# A nanobody against the beta subunit of eIF2

The starting design was a 118-residue nanobody directed at the beta subunit of eukaryotic translation initiation factor 2 from Streptophytina, possibly just one domain of it. All structures and binding effects described here were computed, and none was measured in a laboratory.

Target: MKPPQVLREGTKKTIFVNFMDLCKTMHRQAEHVMAFLLAELGTTGSRDGQQRLICKGRFLPKVFEGVLRRYMTEYVMCVGCKSSDDILSKENRMFFLRCQQCGSARSVAPIKAGFVARIEKA

Starting design: QVQLVQSGGGLVQAGGSLRLSCAASVRLDSLLIVGWYRQAPGKQRELVADIFGSEPLYYADSGKGRFTISRDNAKNTVYLQMNRLKPEDTAVYYCHALVWGSPSNRAWGQGTQVTVSS

Backbone model:
Amino acid sequence: MKPPQVLREGTKKTIFVNFMDLCKTMHRQAEHVMAFLLAELGTTGSRDGQQRLICKGRFLPKVFEGVLRRYMTEYVMCVGCKSSDDILSKENRMFFLRCQQCGSARSVAPIKAGFVARIEKA
Amino acid sequence: QVQLVQSGGGLVQAGGSLRLSCAASVRLDSLLIVGWYRQAPGKQRELVADIFGSEPLYYADSGKGRFTISRDNAKNTVYLQMNRLKPEDTAVYYCHALVWGSPSNRAWGQGTQVTVSS
């Protein structure tokens, strides 16, 4: 199965099946990744009982890959050494990236304004 | 566990070319990011290039215009094509992958020596 694994349900929904696997691999909180994805896709969504990300609207896998690429650049890639091998941690209500290659740490930028991302619970 | 097996290094004259290979024990679609690092004697390991999905994510300035990362899904292999090699490219090159589904799933290749003589 190719990451991201995307199923489309008619004309109304797109399901990111392996969403949680992505979050675990990147050491990211699901809520942070979900908020970014929904804002960039310009839609709303929720996680279902299987922890898949359900997005309203139809999106091709390549659209998800493009948005994830922007997430990698903004929140994953180390500013100094450009490695994507890092860990996102939460300390005192703030997020920090800690690069596993060079050891540098930085606070992360907030999610961009301009889209309202709604997190719907199943 | 994911294993990465490297090949393709060696000794080459300045101006020459080499292609490094990194074969994965799993389908490449199981890997989030695959890339190449290098470590020259006395220097810190540096990222050379990596690929996210079907497209390159980053190229280091040190290989600007000379290095190309690519993947072949049928062979489960990622390549680093290195052209117009310089003596400062001499290093041990390592393949590295972040694997889908686990925060502890990092894999490193065994390392390949590249030596560029003047």

Numbering runs sequentially along each chain and follows no antibody scheme. The nanobody's CDR1 and CDR3 lay against the target's helical stretch from D21 to M26, while CDR2 met the helix carrying E65, R69 and M72. Framework residues Y37 and R45 hydrogen-bonded to the target's loop residues S83 and Q101, respectively. In CDR3, H96 hydrogen-bonded to target D85, and R106 formed a salt bridge with it.

In each round, a script made replacements in the best design so far, which served as the template and the point of comparison.

## 1. D50T and L57V

Both replacements fell in CDR2, where D50 grazed target S84 and L57 packed against target M77. Their predicted effect was to weaken binding greatly, and the template was kept. No reliable pose emerged. The shorter valine may have fallen short of M77, but its effect could not be separated from that of D50T.

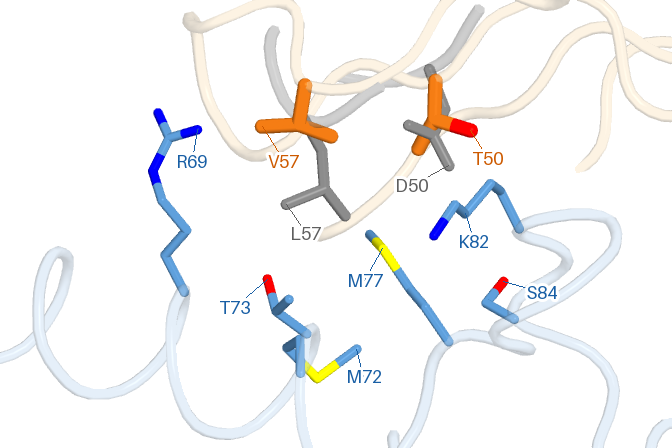
L57V and D50T near target M77 and S84, with old side chains in gray, new ones in orange and target residues in blue. Each close-up shows one of several predicted models, with close polar atoms joined by dashes; only those that persist from model to model count as bonds in the text.

## 2. S102K

Binder S102, in CDR3, only brushed target K24 and T25. Introducing lysine gave a severely compromised predicted affinity, and it was discarded. The complex had no dependable pose. A long, positive side chain may have been hard to accommodate so near the target's own K24.

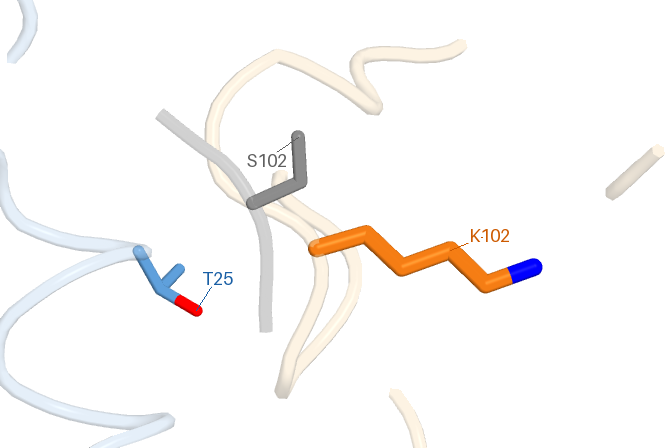
S102K beside target T25.

## 3. Y58S

In CDR2, Y58 rested against target M77 and K82. The predicted outcome of Y58S was a large loss of affinity, so tyrosine stayed. The variant could not be placed with confidence. Serine keeps a hydroxyl but lacks the ring, which probably supplied a broad surface for the methionine and the lysine's hydrocarbon stem.

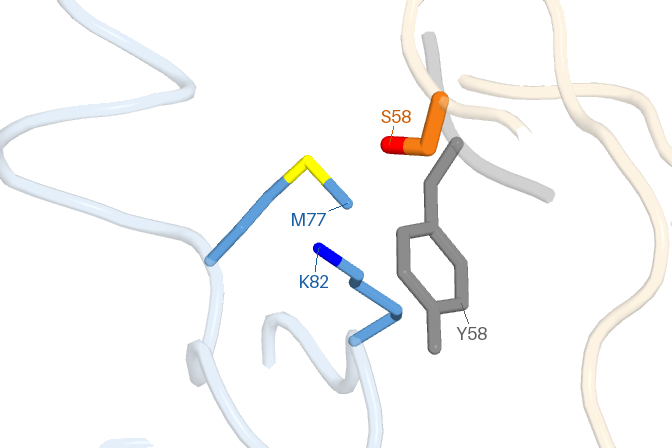
Y58S with target M77 and K82.

## 4. L32R

The CDR1 residue L32 nestled against target L22, T25 and M26. Applied to this binder, L32R was predicted to be highly detrimental and was dropped. No convincing pose was found. Arginine is longer than leucine, differently shaped and charged, and any of these could have been a poor match for this largely nonpolar patch.

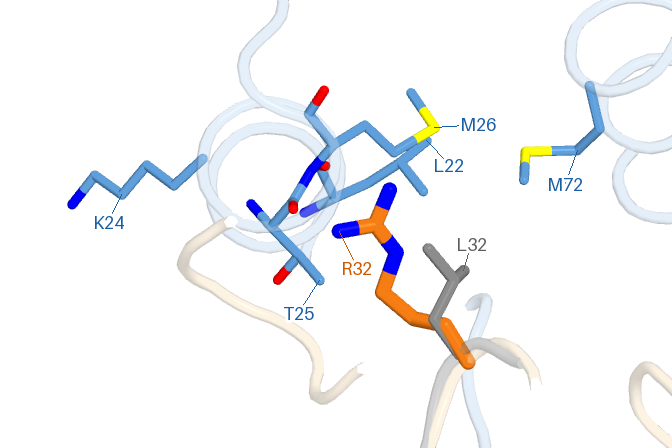
L32R among target L22, T25, M26 and M72.

## 5. S54D and P103S

S54, in CDR2, had a backbone hydrogen bond with target E65. P103, in CDR3, touched target K24 and H27 and had a backbone hydrogen bond with the latter. The model suggested that the pair left affinity far lower, and neither was retained. The binding mode became uncertain. Aspartate may have repelled E65, or losing proline may have loosened CDR3.

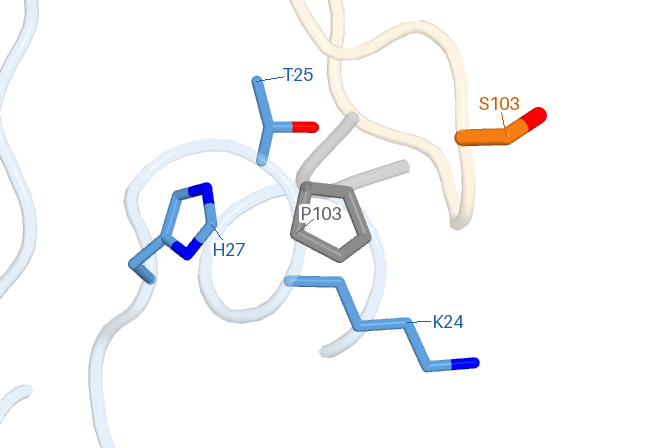
P103S near target K24, T25 and H27.

## 6. L98F

Binder L98, in CDR3, lay against target D85. Relative to the template, L98F was expected to be very harmful to binding, so leucine remained. With no trustworthy pose to inspect, I could only infer that the ring crowded the spot where binder H96 and R106 engaged D85.

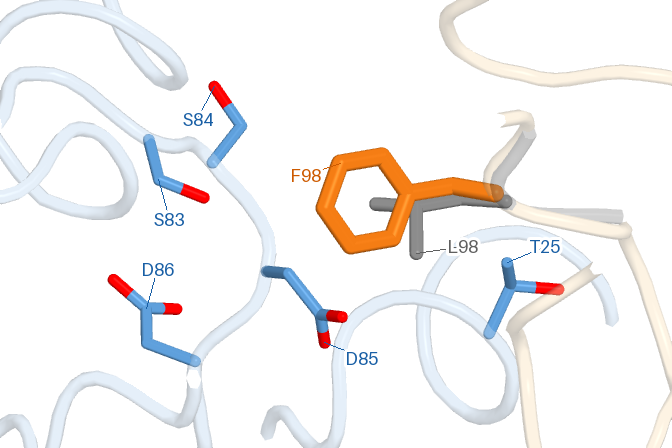
L98F beside target S83, S84, D85 and D86.

## 7. F52R

F52 of CDR2 sat on the target helix at L68, R69 and M72. What F52R did in the prediction was weaken binding drastically, and it was rejected. No pose was well supported. The replacement probably sacrificed aromatic packing, and it may also have brought a positive charge too close to R69.

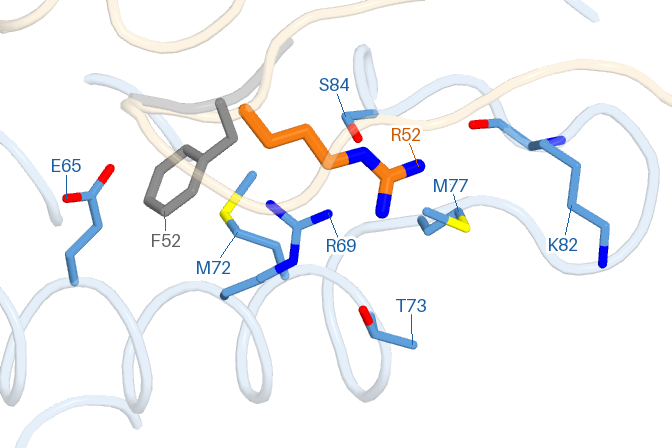
F52R near target E65, R69 and M72.

## 8. V99I and P103S

In CDR3, V99 and P103 had backbone hydrogen bonds with target T25 and H27, respectively, and the proline also leaned on K24 and H27. Together, the replacements gave a plainly reduced predicted affinity, and the template stood. Neither new residue held a steady contact, and binder L98 lost its packing on target D85. This suggested a shift in the loop, which either replacement could have caused.

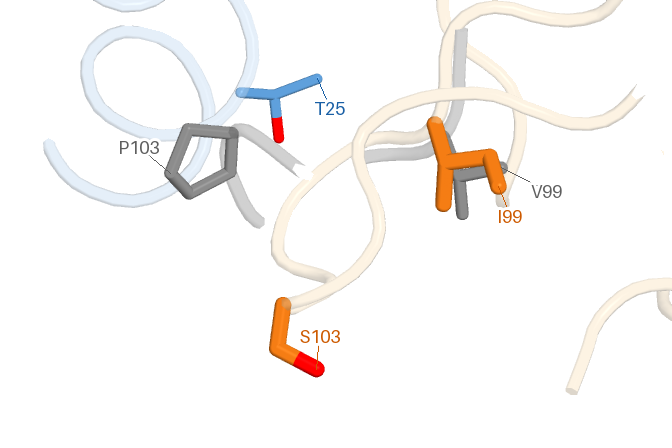
P103S and V99I with target T25.

## 9. L32F and G53D

L32 occupied the target's L22, T25 and M26 patch, while G53 in CDR2 barely reached target E65. The predicted outcome was a steep loss of affinity, and both replacements were set aside. The complex did not settle into a credible pose. Phenylalanine may have fitted the patch badly, or aspartate may have restricted the backbone and put like charges together.

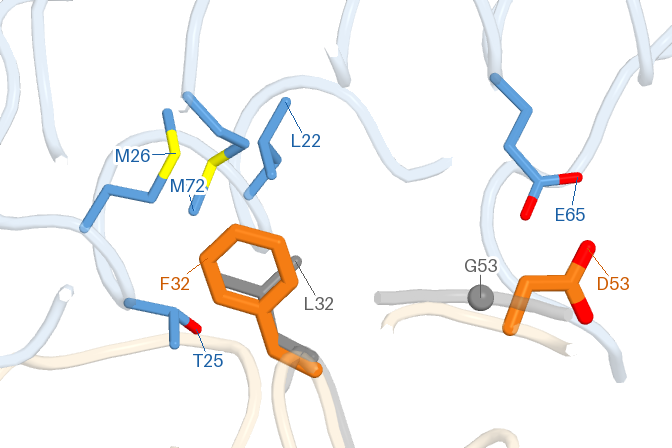
L32F and G53D near target L22, T25, M26 and E65.

## 10. E55Y and L57E

Within CDR2, E55 made glancing contact with target R69, and L57 packed on target M77. The combination was predicted to be strongly detrimental and went no further. There was no reliable pose. A carboxylate against methionine seemed a plausible liability, although the tyrosine could also have contributed.

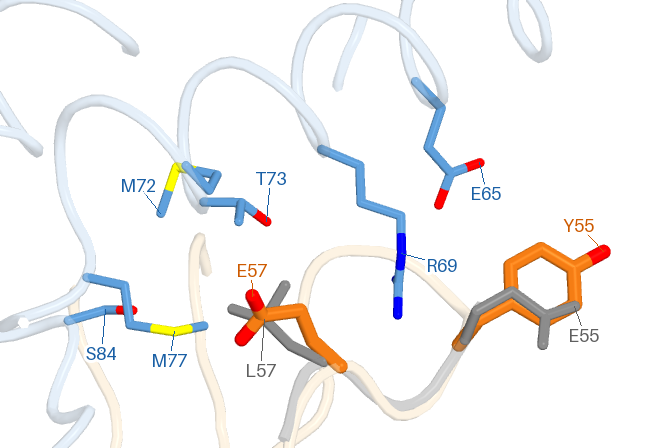
L57E and E55Y near target R69, M72 and M77.

## 11. E55K

This replacement reversed the charge of binder E55, which only skimmed target R69. The model left affinity about where it was, and the template was unchanged. K55 showed a backbone hydrogen bond with R69. Since either charge was tolerated, the glutamate had probably not been providing an important attraction.

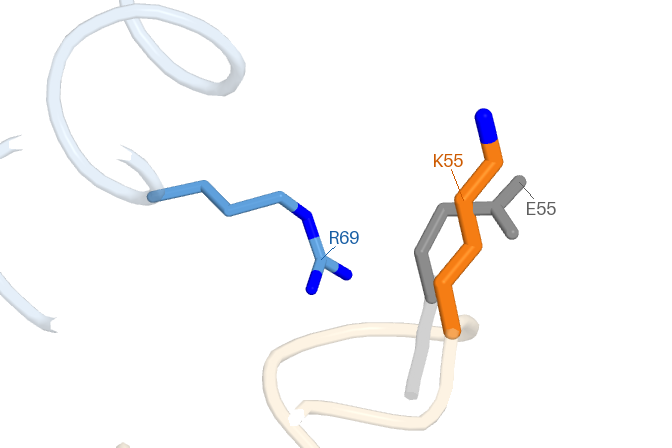
E55K beside target R69.

## 12. R27I and L57R

Binder R27, in CDR1, had no persistent target contact, whereas L57 lay on target M77. Compared with the template, the pair was likely to be very damaging to binding and was not kept. No pose could be trusted. Arginine may have been too polar for the methionine surface, but an indirect effect of R27I remained possible.

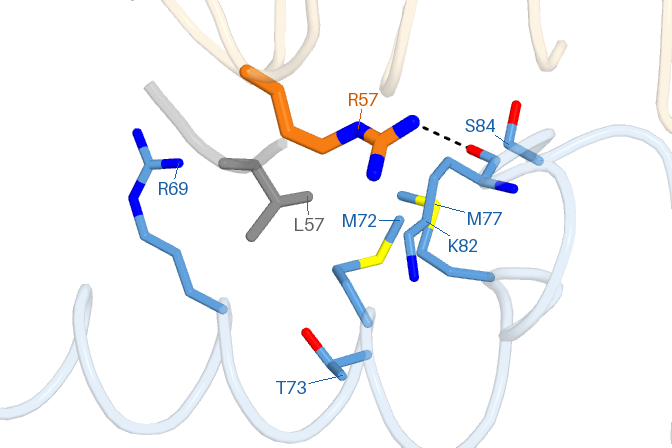
L57R near target R69, M72, M77 and K82.

## 13. Y58L and W100K

Y58 contacted target M77 and K82, and W100 in CDR3 covered target P3, D21 and L22. The modelled effect was to weaken binding severely, so both original residues stayed. The variant lacked a confident placement. Removing aromatic rings from separate parts of the interface probably cost packing surface, though the share of each was unknown.

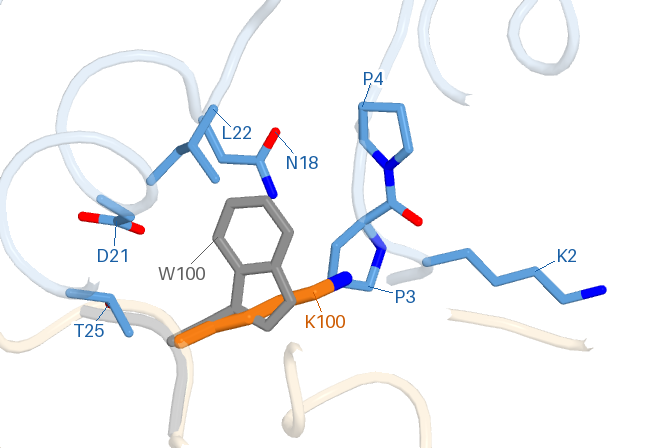
W100K among target P3, N18, D21 and L22.

## 14. L57F

Here the CDR2 leucine resting on target M77 became phenylalanine. Predicted affinity improved, and this design became the template. F57 packed on M72 as well as M77, and binder I33 gained contact with target S84. Aromatic rings sit well against methionine, and the larger side chain probably helped by spanning the two. The valine, glutamate and arginine tried here could not offer such a face, though each had come with another replacement.

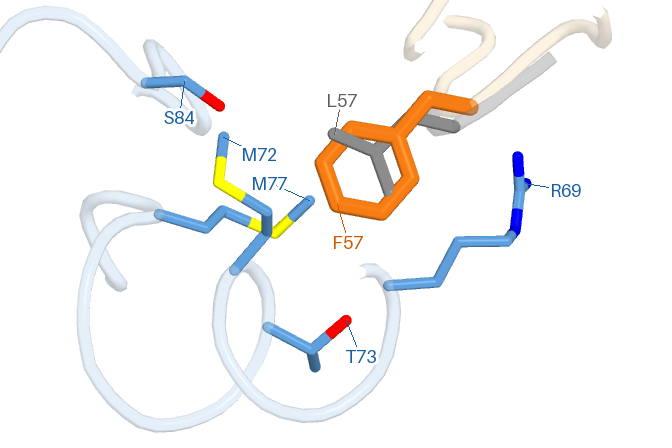
L57F with target M72, M77 and S84.

## 15. L32M

In the new template, L32 touched target T25, M26 and M72. The prediction for L32M was a large loss of affinity, and leucine was retained. No dependable pose remained. Methionine is also nonpolar, so hydrophobicity alone was apparently insufficient. Taken with the arginine and phenylalanine variants, this pointed to a preference for leucine's compact, branched shape.

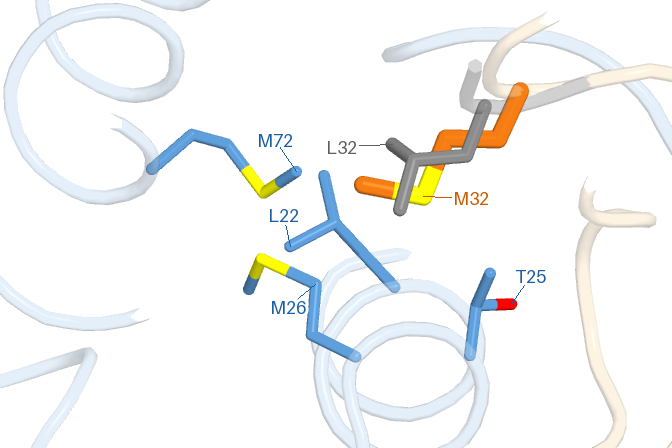
L32M among target L22, T25, M26 and M72.

## 16. F52T

Binder F52 packed on target L68, R69 and M72 and now also had a backbone hydrogen bond with R69. F52T was predicted to be deeply unfavorable and was discarded. The pose was left unresolved. Small, neutral threonine and long, charged arginine had both fared badly, so the missing ring was the simplest shared explanation.

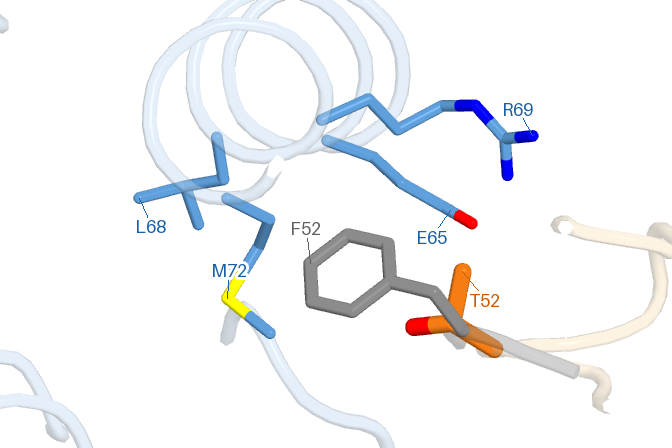
F52T near target L68, R69 and M72.

## 17. S102T

In this template, S102 of CDR3 had no steady contact with the target. The model suggested that S102T left affinity essentially as before, and it was not adopted. Threonine made no lasting contact either. Set beside the lysine result, this implied that the position tolerated a small, neutral side chain.

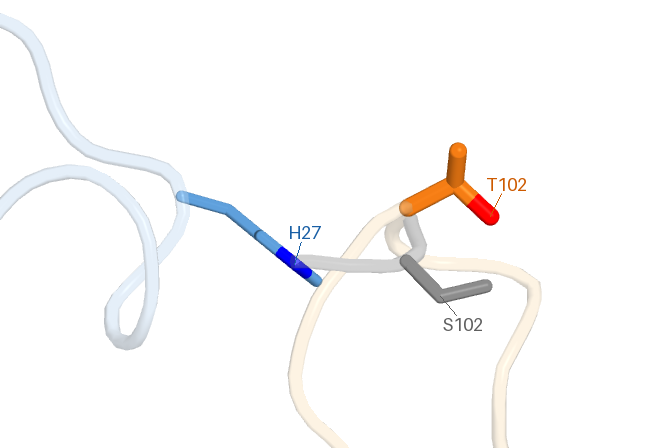
S102T near target H27.

## 18. L31F and N105G

Neither L31 in CDR1 nor N105 in CDR3 touched the target consistently. Relative to the template, the pair was expected to benefit binding, and both were carried forward. F31 and G105 also lacked steady contacts, so the interface did not explain the gain. An effect on loop shape was conceivable, but neither replacement could be credited alone.

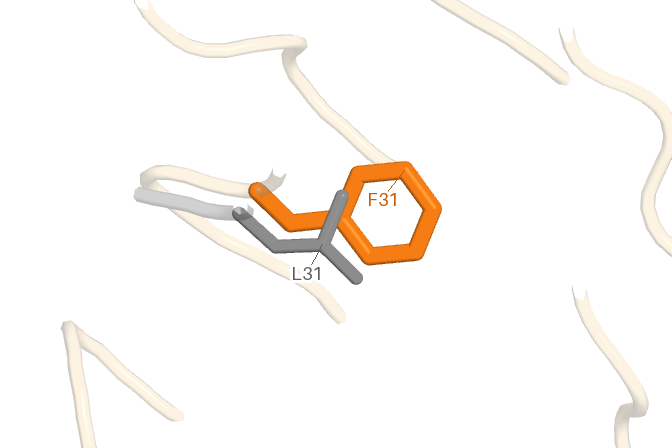
L31F, with no target residue close enough to be drawn.

## 19. S54D and P103I

Binder S54 hydrogen-bonded to target E65, and P103 had a backbone hydrogen bond with target H27. The predicted effect of these replacements was to weaken binding sharply, and the template was kept. No reliable pose emerged. As in round 5, repulsion from E65 and loss of proline's rigidity were both plausible, and neither had been tested alone.

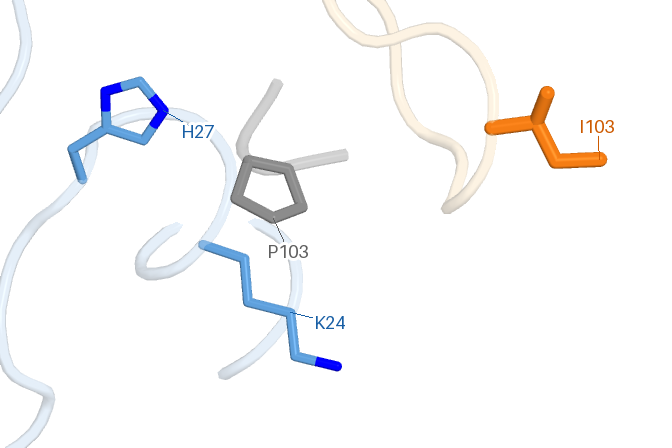
P103I near target K24 and H27.

## What the predictions favor

The best design came from round 18 and carried L31F, L57F and N105G. Its predicted binding was far better than that of the starting design, although the modelled interface was only moderately certain.

Final design: QVQLVQSGGGLVQAGGSLRLSCAASVRLDSFLIVGWYRQAPGKQRELVADIFGSEPFYYADSGKGRFTISRDNAKNTVYLQMNRLKPEDTAVYYCHALVWGSPSGRAWGQGTQVTVSS

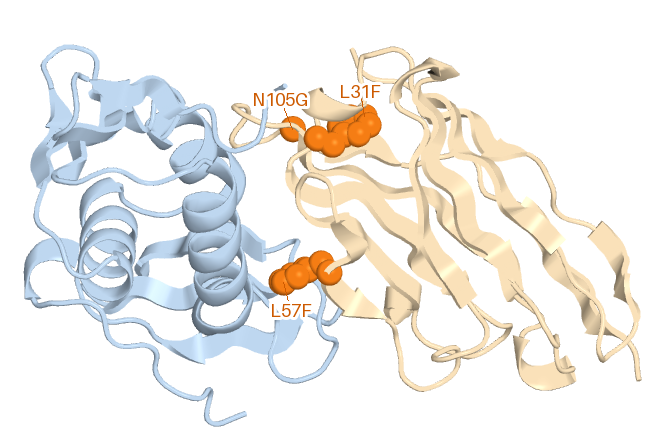
The final complex, with the target in pale blue, the binder in pale orange and the side chains that differ from the start as orange spheres.

The predictions favored aromatic packing from CDR2: F52 on the target's L68, R69 and M72, F57 across M72 and M77, and Y58 against K82. They preferred leucine at binder position 32, facing target L22 and T25, and at position 98, beside target D85. Binder F31 and G105 were favored as a pair, for reasons that remained unclear.

Polar contacts from binder Y37 to target S83, R45 to Q101, and H96 and R106 to D85 persisted but were never varied. Binder S54 at target E65, W100 on the target's N-terminal region, and V99 and P103 with their backbone hydrogen bonds also seemed worth keeping, though they were only changed in combinations. Binder position 55 accepted either charge, and position 102 accepted serine or threonine.

The predictions argued against removing the ring at binder position 52 or 58, placing arginine or even methionine at 32, and putting phenylalanine at 98 or lysine at 102. More tentatively, they discouraged a charged residue at 57 and an acidic one at 53 or 54, near the target's E65.